The most distinctive residue of this site is an arginine on a strand of the target, just past a Pro-Gly-Gly turn and near an arginine-rich helix. The target is a MerR-type helix-turn-helix domain protein from Sphingomonas, and the binder is an antibody Fv.

Target: MSDPLGYHEPEAARILGVAPRTLRRWRQNGAVSYSLTPGGRVRYSDEDLRQLRSRMRVSATVGHTMPPMA

Starting binder: VH: QVQLVQSGAEVKKPGSSVKVSCKASGGSFSKSVISWVRQAPGQGLEWMGGIYPLKGTTNYAQKFQGRVTITADESTSTAYMELSSLRSEDTAVYYCARLLPYGPDGKVEDVWGQGTMVTVSS VL: QSVLTQPPSVSGAPGQRVTISCTGGNSDDDDDERLHWYQQLPGAAPKLLIYGTNTRLSGVPDRFSGSQSGTSASLAITGLQADDEADYYCQSIDDDSDVVFFGGGTQLTVL

Co-folded model of the target and the binder:
Amino acid sequence: MSDPLGYHEPEAARILGVAPRTLRRWRQNGAVSYSLTPGGRVRYSDEDLRQLRSRMRVSATVGHTMPPMA
Amino acid sequence: QVQLVQSGAEVKKPGSSVKVSCKASGGSFSKSVISWVRQAPGQGLEWMGGIYPLKGTTNYAQKFQGRVTITADESTSTAYMELSSLRSEDTAVYYCARLLPYGPDGKVEDVWGQGTMVTVSS
Amino acid sequence: QSVLTQPPSVSGAPGQRVTISCTGGNSDDDDDERLHWYQQLPGAAPKLLIYGTNTRLSGVPDRFSGSQSGTSASLAITGLQADDEADYYCQSIDDDSDVVFFGGGTQLTVL
């Protein structure tokens, strides 16, 4: 039985407008939320992407290039 | 550091069931997938299924669907694999493992239990 | 169902280079969860050597390397040592079914 929980990493990266290895590096450094399938595949939900996009936005108050990452 | 310690060897009769435990220490149990992999004597590795304890989700290889049940107890950091309707060809070493790359913080950790020998004989 | 095909055995002399093939795996280069290589020494549990086709796990000597072209992947071992005598498995995950597959294993003998 497959688990349709969200985007695999290359597709999530495409949606975010970053290289897949950039998103992988963020995940490996603990900078982005994700989940796992029981087979051990990384998946990103719509909510994970929305939260990351919100942190990537340049606001009138802050004006940064990237959200702070741990 | 993460360790996986499995229950001891078992001798079973055909038609019975076996339940092997896998206790994790170190790391985040709920945020890691635990897989079960078996290896018959002189044979290769065979994935049976896995569990993601945080979501309680499981998947099984089709060969074992209907005979295998994988569960997790977060309070004791222990995963279980139960195989029913045992046959002689189920004689194997059963491993639990965290098959990488997973980790709750994105680190690559490859951890295997010591293996549990299950012998099915009449 | 996915099948990962490996030769049953390979051999080499100390100091030589050997390669172990694995065919039938996923060809997507950008997915670090696609194809992995494990070493199983006699009497031991398997251990990960290389993940995501070509990334060595920390502590694995650089004489172990991985590569992939299409659905054909290879593990290369240079400077072959007696301690490299082991069984080697490739492993992949099928995207559609979320099922993990191991290759049949390759027995490496150092002569």

All structures and outcomes here are predictions from a model, plausible but never measured. Binder residues carry H: (heavy) or L: (light) and are numbered sequentially along each chain; unprefixed residues are the target's.

At the start, that arginine, Arg41, forms salt bridges with L:Asp31 and L:Asp95, while the heavy chain covers Leu36 and Pro38. Each trial modifies the parent, the best design so far.

## Trial 1: H:Asp105, H:Val108

H:Asp105→Thr with H:Val108→Ile, both in CDR-H3, is expected to improve binding. Position 105 brushes Gln28 before and after, and position 108 loses its faint contact there, so the contacts do not explain the gain. This variant becomes the parent.

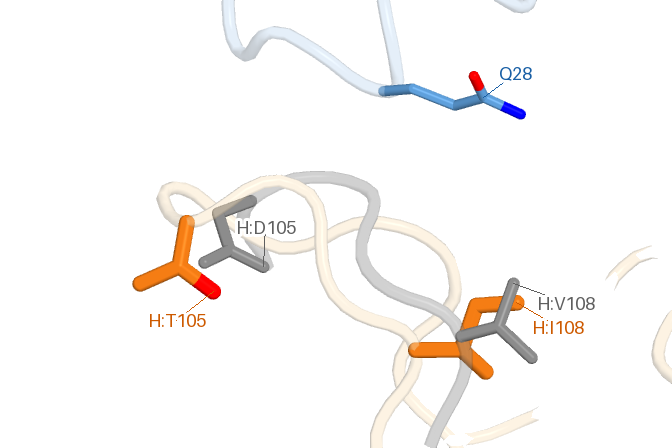
H:Asp105→Thr and H:Val108→Ile near Gln28, with old side chains gray, new ones orange and target residues blue. Dashes in these pictures mark polar contacts in a single prediction; only those that persist from model to model count as bonds in the text.

## Trial 2: H:Tyr52, H:Thr58, H:Tyr102, L:Val100

Were the binder to take on H:Tyr52→Phe, H:Thr58→Leu, H:Tyr102→Pro and L:Val100→Leu, the predicted result would be a large loss of binding. No reliable pose emerges. In the parent, H:Tyr102 of CDR-H3 lies against Arg27 and Gln28 and hydrogen-bonds to Gln28 and, through backbone, Tyr34. Proline has neither its hydroxyl nor a backbone NH, though the other substitutions may contribute.

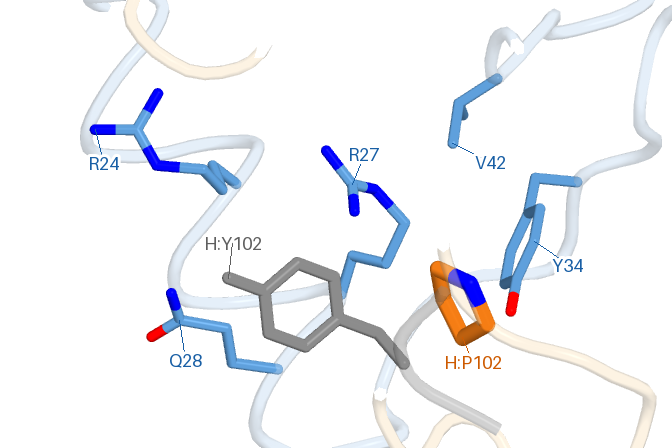
H:Tyr102→Pro, laid onto the parent's pose, with Arg24, Arg27, Gln28, Tyr34 and Val42.

## Trial 3: H:Pro104, L:Glu33

Introduced into the parent, H:Pro104→Glu and L:Glu33→Gly produce a predicted loss in binding. Position 104 stays peripheral, but glycine in CDR-L1 gives up a salt bridge to Arg27 and packing on Arg24. That probably outweighs removing an acid from beside Glu9. The pose shifts, L:Asp30 replaces L:Asp31 at Arg41, and H:Tyr102 leaves Gln28.

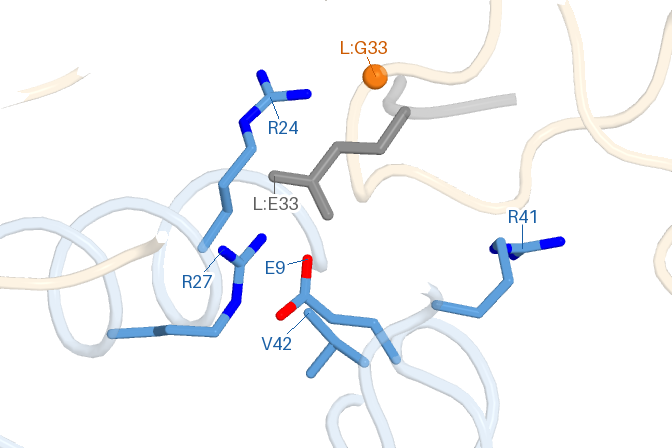
L:Glu33→Gly with Glu9, Arg24, Arg27, Arg41 and Val42.

## Trial 4: H:Thr58, H:Gly106, L:Asp95

Next to the parent, the variant with H:Thr58→Ser, H:Gly106→Glu and L:Asp95→Ser is modelled to bind far worse. It has no dependable pose. The two heavy-chain positions only grazed the target, so the likeliest cause is in CDR-L3, where neutral serine cannot keep the salt bridge to Arg41.

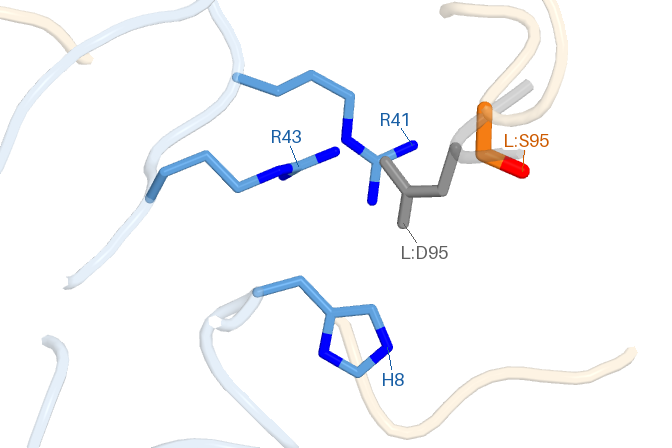
L:Asp95→Ser with His8, Arg41 and Arg43.

## Trial 5: H:Gly50, H:Leu100, H:Thr105, L:Ile93

Note that H:Gly50→Ile, H:Leu100→Ala, H:Thr105→Leu and L:Ile93→Trp together greatly weaken predicted affinity. The model cannot place this binder with confidence. H:Gly50 sat at the edge of Pro38, and L:Ile93, in CDR-L3, rested on Arg41. Much bulkier side chains could crowd either spot.

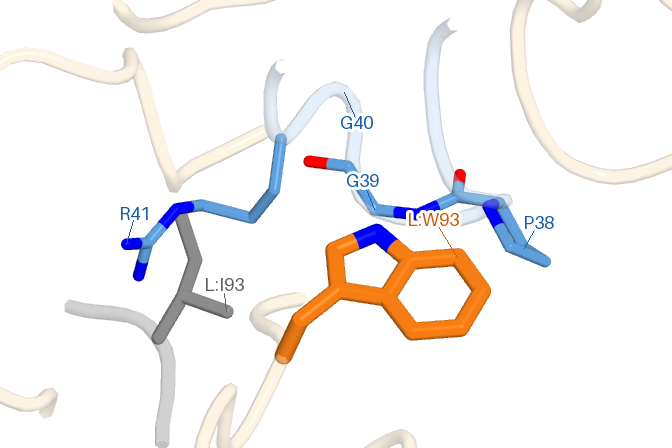
L:Ile93→Trp with Pro38, Gly39, Gly40 and Arg41.

## Trial 6: H:Leu99, H:Gly103, H:Gly106, L:Ile93

H:Leu99→Asp, H:Gly103→Ser, H:Gly106→Leu and L:Ile93→Val are expected to weaken binding. Valine still meets Arg41, and H:Leu106 adds packing on Gln28 and Asn29. H:Tyr102 gains contact with Tyr34 but loses its hydrogen bond to Gln28. The cost may lie in putting a charge near the turn at position 99, or in replacing two flexible CDR-H3 glycines.

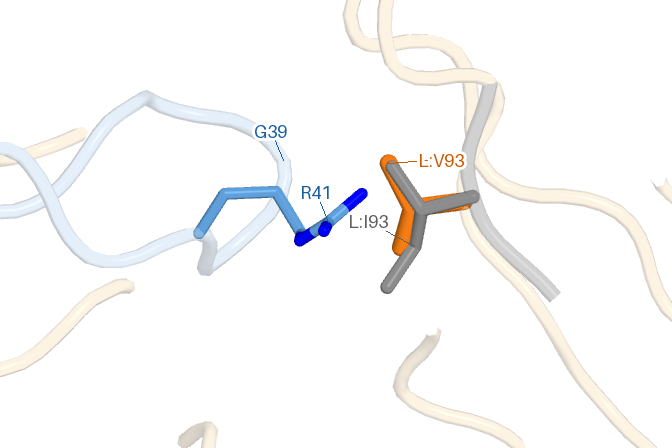
L:Ile93→Val with Gly39 and Arg41.

## Trial 7: H:Val33, H:Tyr102

With H:Val33→Ser and H:Tyr102→Gln, the result would be a large predicted loss of binding. No credible pose remains. H:Val33, in CDR-H1, nestled against Leu36, Pro38 and Gly40, a nonpolar patch that serine probably suits poorly. Glutamine also removes the ring that covered Arg27 and Gln28.

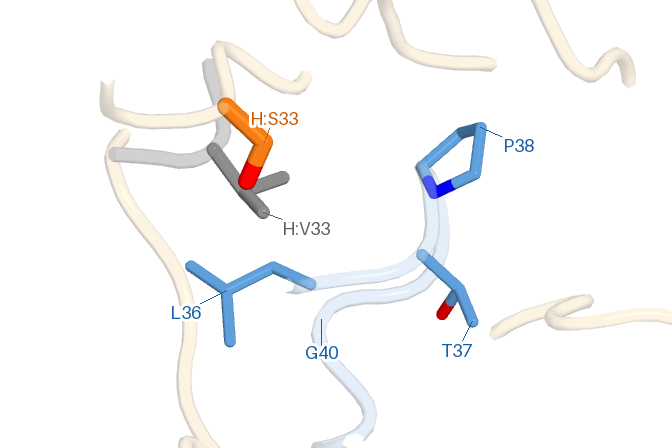
H:Val33→Ser, laid onto the parent's pose, with Leu36, Thr37, Pro38 and Gly40.

## Trial 8: H:Thr57, H:Pro101, H:Tyr102, L:Val100

In the parent, H:Thr57→Asp, H:Pro101→Tyr, H:Tyr102→Pro and L:Val100→Leu produce a computed loss in binding. H:Asp57 keeps contact with Pro38, and L:Leu100 with Gly39. Positions 101 and 102, however, both disengage, which probably explains the loss: H:Pro101 had packed against Leu36 and Val42 and made a backbone hydrogen bond to Tyr34. L:Asp32 also stops packing on Arg24.

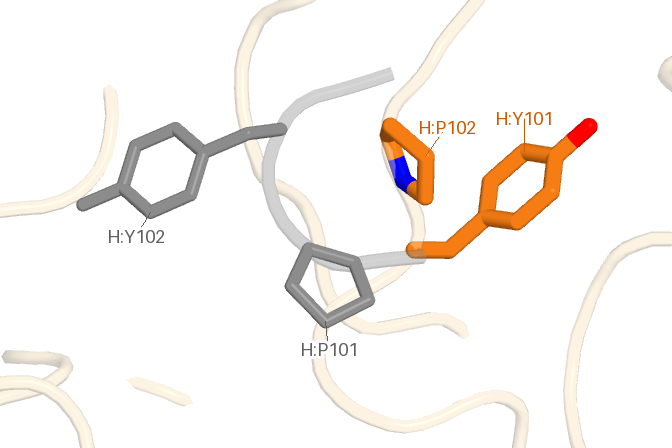
H:Tyr102→Pro and H:Pro101→Tyr, with the old binder laid onto the new pose and no target residue close enough to draw.

## Trial 9: H:Lys31, L:Thr55

Compared with the parent, the variant with H:Lys31→Tyr and L:Thr55→Leu is predicted to bind far worse. The pose becomes uncertain. H:Lys31 in CDR-H1 only skimmed Leu36, and L:Thr55 in CDR-L2 had no lasting contact, so the contacts leave this unexplained.

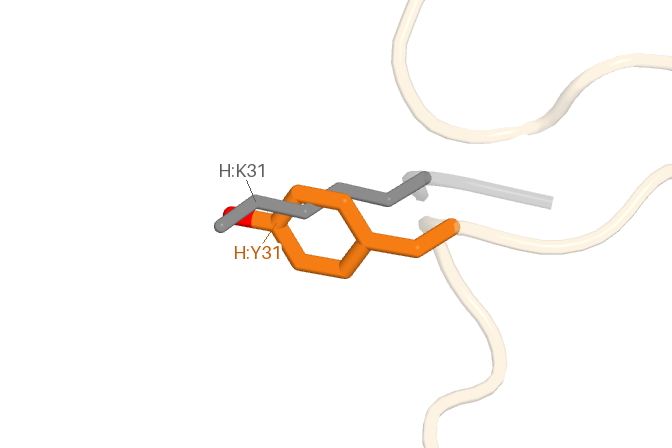
H:Lys31→Tyr, with no target residue close enough to draw.

## Trial 10: H:Val33, L:Asp30, L:Glu33, L:Arg34

Together, H:Val33→Gln, L:Asp30→Met, L:Glu33→His and L:Arg34→Asp sharply weaken modelled affinity. No trustworthy pose is found. A polar side chain again replaces valine at the Leu36 patch, and CDR-L1 again loses the acid that paired with Arg27. Placing aspartate near Arg41 looks attractive on charge alone, but does not rescue the combination.

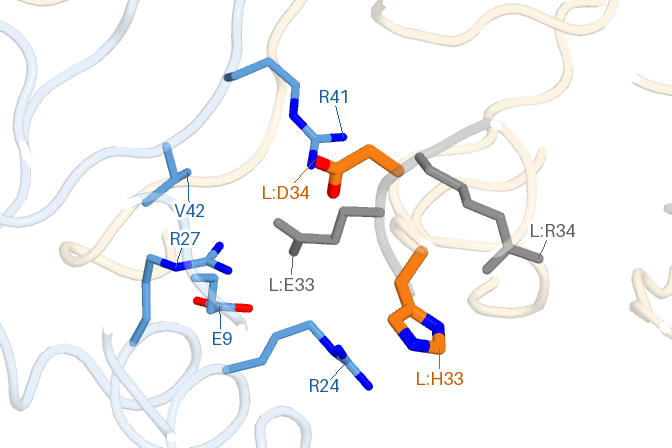
L:Glu33→His and L:Arg34→Asp, laid onto the parent's pose, with Glu9, Arg24, Arg27, Arg41 and Val42.

## Trial 11: H:Ser28, H:Tyr52

H:Ser28→Thr with H:Tyr52→Phe is expected to weaken binding. The pose is again unreliable. H:Ser28 had no steady contact, whereas H:Tyr52, in CDR-H2, lay against Ser35 and Leu36. Both variants with phenylalanine here fare worse, hinting that the hydroxyl matters, although no hydrogen bond to the target accounts for it.

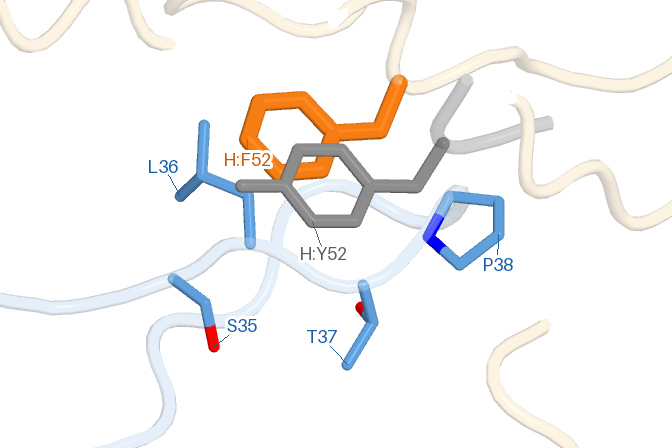
H:Tyr52→Phe with Ser35, Leu36, Thr37 and Pro38.

## Trial 12: H:Leu99, H:Leu100, H:Gly106

Were CDR-H3 to take on H:Leu99→Ile, H:Leu100→Gly and H:Gly106→Asn, the predicted result would be improved binding. Positions 99 and 100 give up only faint contacts. Where glycine merely brushed Gln28, asparagine hydrogen-bonds to Arg27 and Tyr34 and packs against all three. H:Tyr102 releases Gln28, while H:Pro101 settles on Tyr34 and L:Asp30 on Pro20.

A short, neutral amide plausibly suits this polar corner better than the glutamate or leucine tried earlier, though glycine at 100 may also help the loop adjust. All three substitutions pass into the new parent.

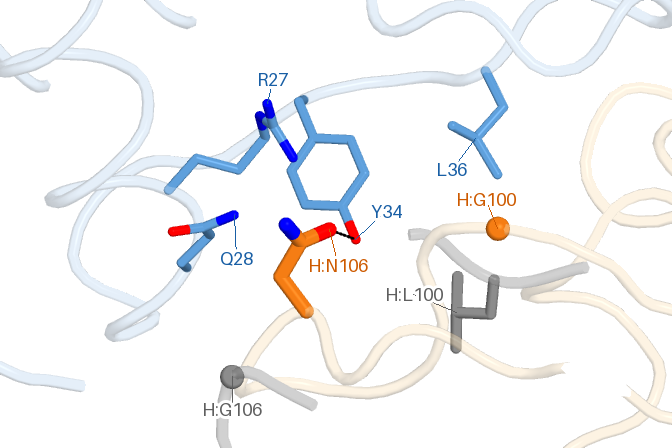
H:Gly106→Asn and H:Leu100→Gly with Arg27, Gln28, Tyr34 and Leu36.

## Trial 13: H:Tyr52, H:Pro104, H:Asn106, L:Arg34

Introduced into the parent, H:Tyr52→Glu, H:Pro104→Lys, H:Asn106→Gln and L:Arg34→Lys produce a large predicted loss in binding. Glutamate keeps only a trace of the ring's contact with Leu36. The longer amide at 106 retains Arg27 but loses Tyr34. The lysines put positive charge near Arg27 and against Arg41, where repulsion is likely. H:Val33 also loses Gly40, and L:Asp32 its packing on Arg24.

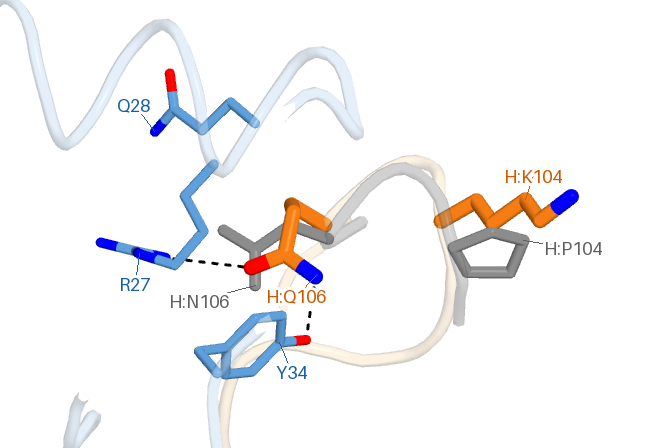
H:Asn106→Gln and H:Pro104→Lys with Arg27, Gln28 and Tyr34.

## Trial 14: H:Leu54, H:Pro104, H:Asp110, L:Ile93

Next to the parent, the variant with H:Leu54→Pro, H:Pro104→Glu, H:Asp110→Trp and L:Ile93→Phe is modelled to bind better. Of the new side chains, only L:Phe93 steadily touches the target, packing on Arg41 as isoleucine did. An aromatic face can complement arginine, and phenylalanine may fit where tryptophan would be too large, but its effect is not isolated.

H:Tyr52 regains Ser35. The gain comes despite H:Pro101 loosening from Tyr34 and Leu36, H:Asn106 losing its hydrogen bond to Arg27, and L:Arg34 approaching the like-charged Arg41. This variant becomes the parent.

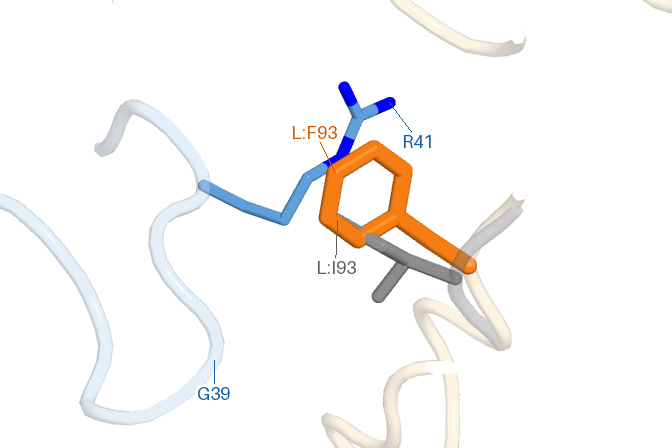
L:Ile93→Phe with Gly39 and Arg41.

## Trial 15: H:Ile99, H:Pro101, L:Asp98

Combined, H:Ile99→Leu, H:Pro101→Ile and L:Asp98→Trp greatly weaken predicted affinity. The model finds no convincing pose. L:Asp98, in CDR-L3, hydrogen-bonded to Thr37 and the backbone of Gly39, and tryptophan is unlikely to reproduce that grip on the turn. The two CDR-H3 positions had only glancing contacts.

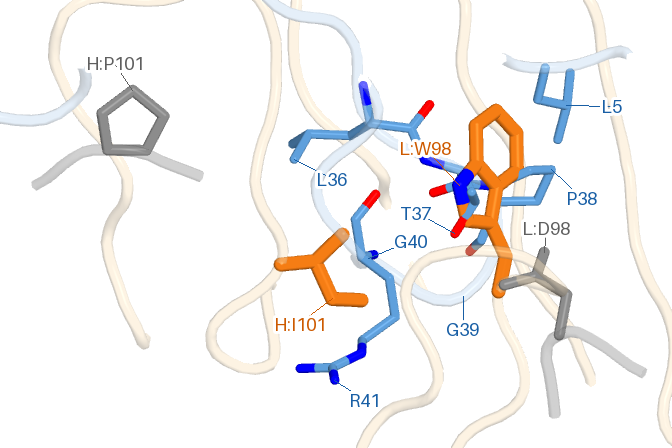
L:Asp98→Trp and H:Pro101→Ile, laid onto the parent's pose, with Leu5 and the stretch from Leu36 to Arg41.

## Trial 16: H:Gly50, H:Pro101

H:Gly50→Gln with H:Pro101→Leu is expected to weaken binding greatly. No secure pose results. The original residues only grazed Pro38 and Tyr34, respectively, so their value may be structural, with glycine leaving room in CDR-H2 and proline shaping CDR-H3.

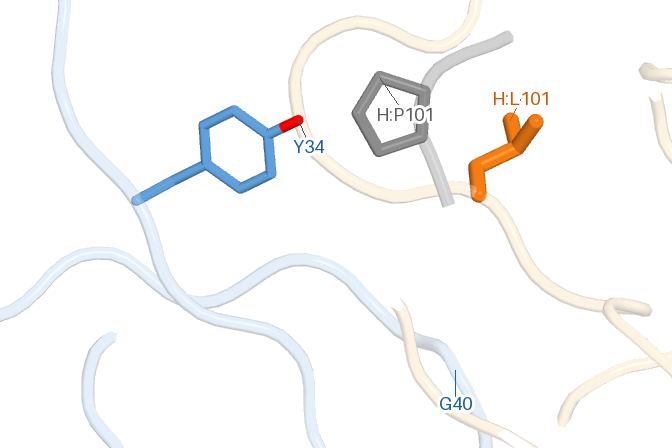
H:Pro101→Leu, laid onto the parent's pose, with Tyr34 and Gly40.

## What the target wants

The best design is that of trial 14, which also carries the substitutions of trials 1 and 12. It is predicted to bind far better than the start, with a moderately confident interface.

Final binder: VH: QVQLVQSGAEVKKPGSSVKVSCKASGGSFSKSVISWVRQAPGQGLEWMGGIYPPKGTTNYAQKFQGRVTITADESTSTAYMELSSLRSEDTAVYYCARIGPYGETNKIEWVWGQGTMVTVSS VL: QSVLTQPPSVSGAPGQRVTISCTGGNSDDDDDERLHWYQQLPGAAPKLLIYGTNTRLSGVPDRFSGSQSGTSASLAITGLQADDEADYYCQSFDDDSDVVFFGGGTQLTVL

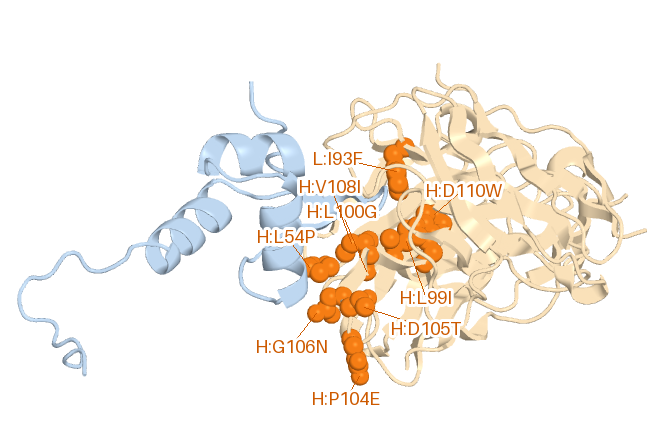
The final complex, target pale blue and binder pale orange, with side chains that differ from the start as orange spheres.

The predictions favor acids facing the arginines: L:Asp31 and L:Asp95 at Arg41, L:Asp32 at Arg24, and L:Glu33 at Arg27. They also favor L:Phe93 against Arg41 and a small hydrogen-bond acceptor, L:Asp98, at Thr37 and Gly39.

The stretch from Ser35 to Gly40 appears to want close packing, supplied by H:Val33, H:Tyr52, H:Thr57, H:Asn59 and L:Val100. In CDR-H3, the preferred design has a short amide, H:Asn106, bonding to the backbone of Gln28, and a hydrophobic H:Ile108 on Val42.

The predictions argue against removing the paired acids, making H:Val33 polar, adding bulk at H:Gly50, bringing more positive charge to the arginines, or replacing H:Tyr52, H:Pro101 or H:Tyr102. Every trial combined substitutions, so each of these preferences remains an inference.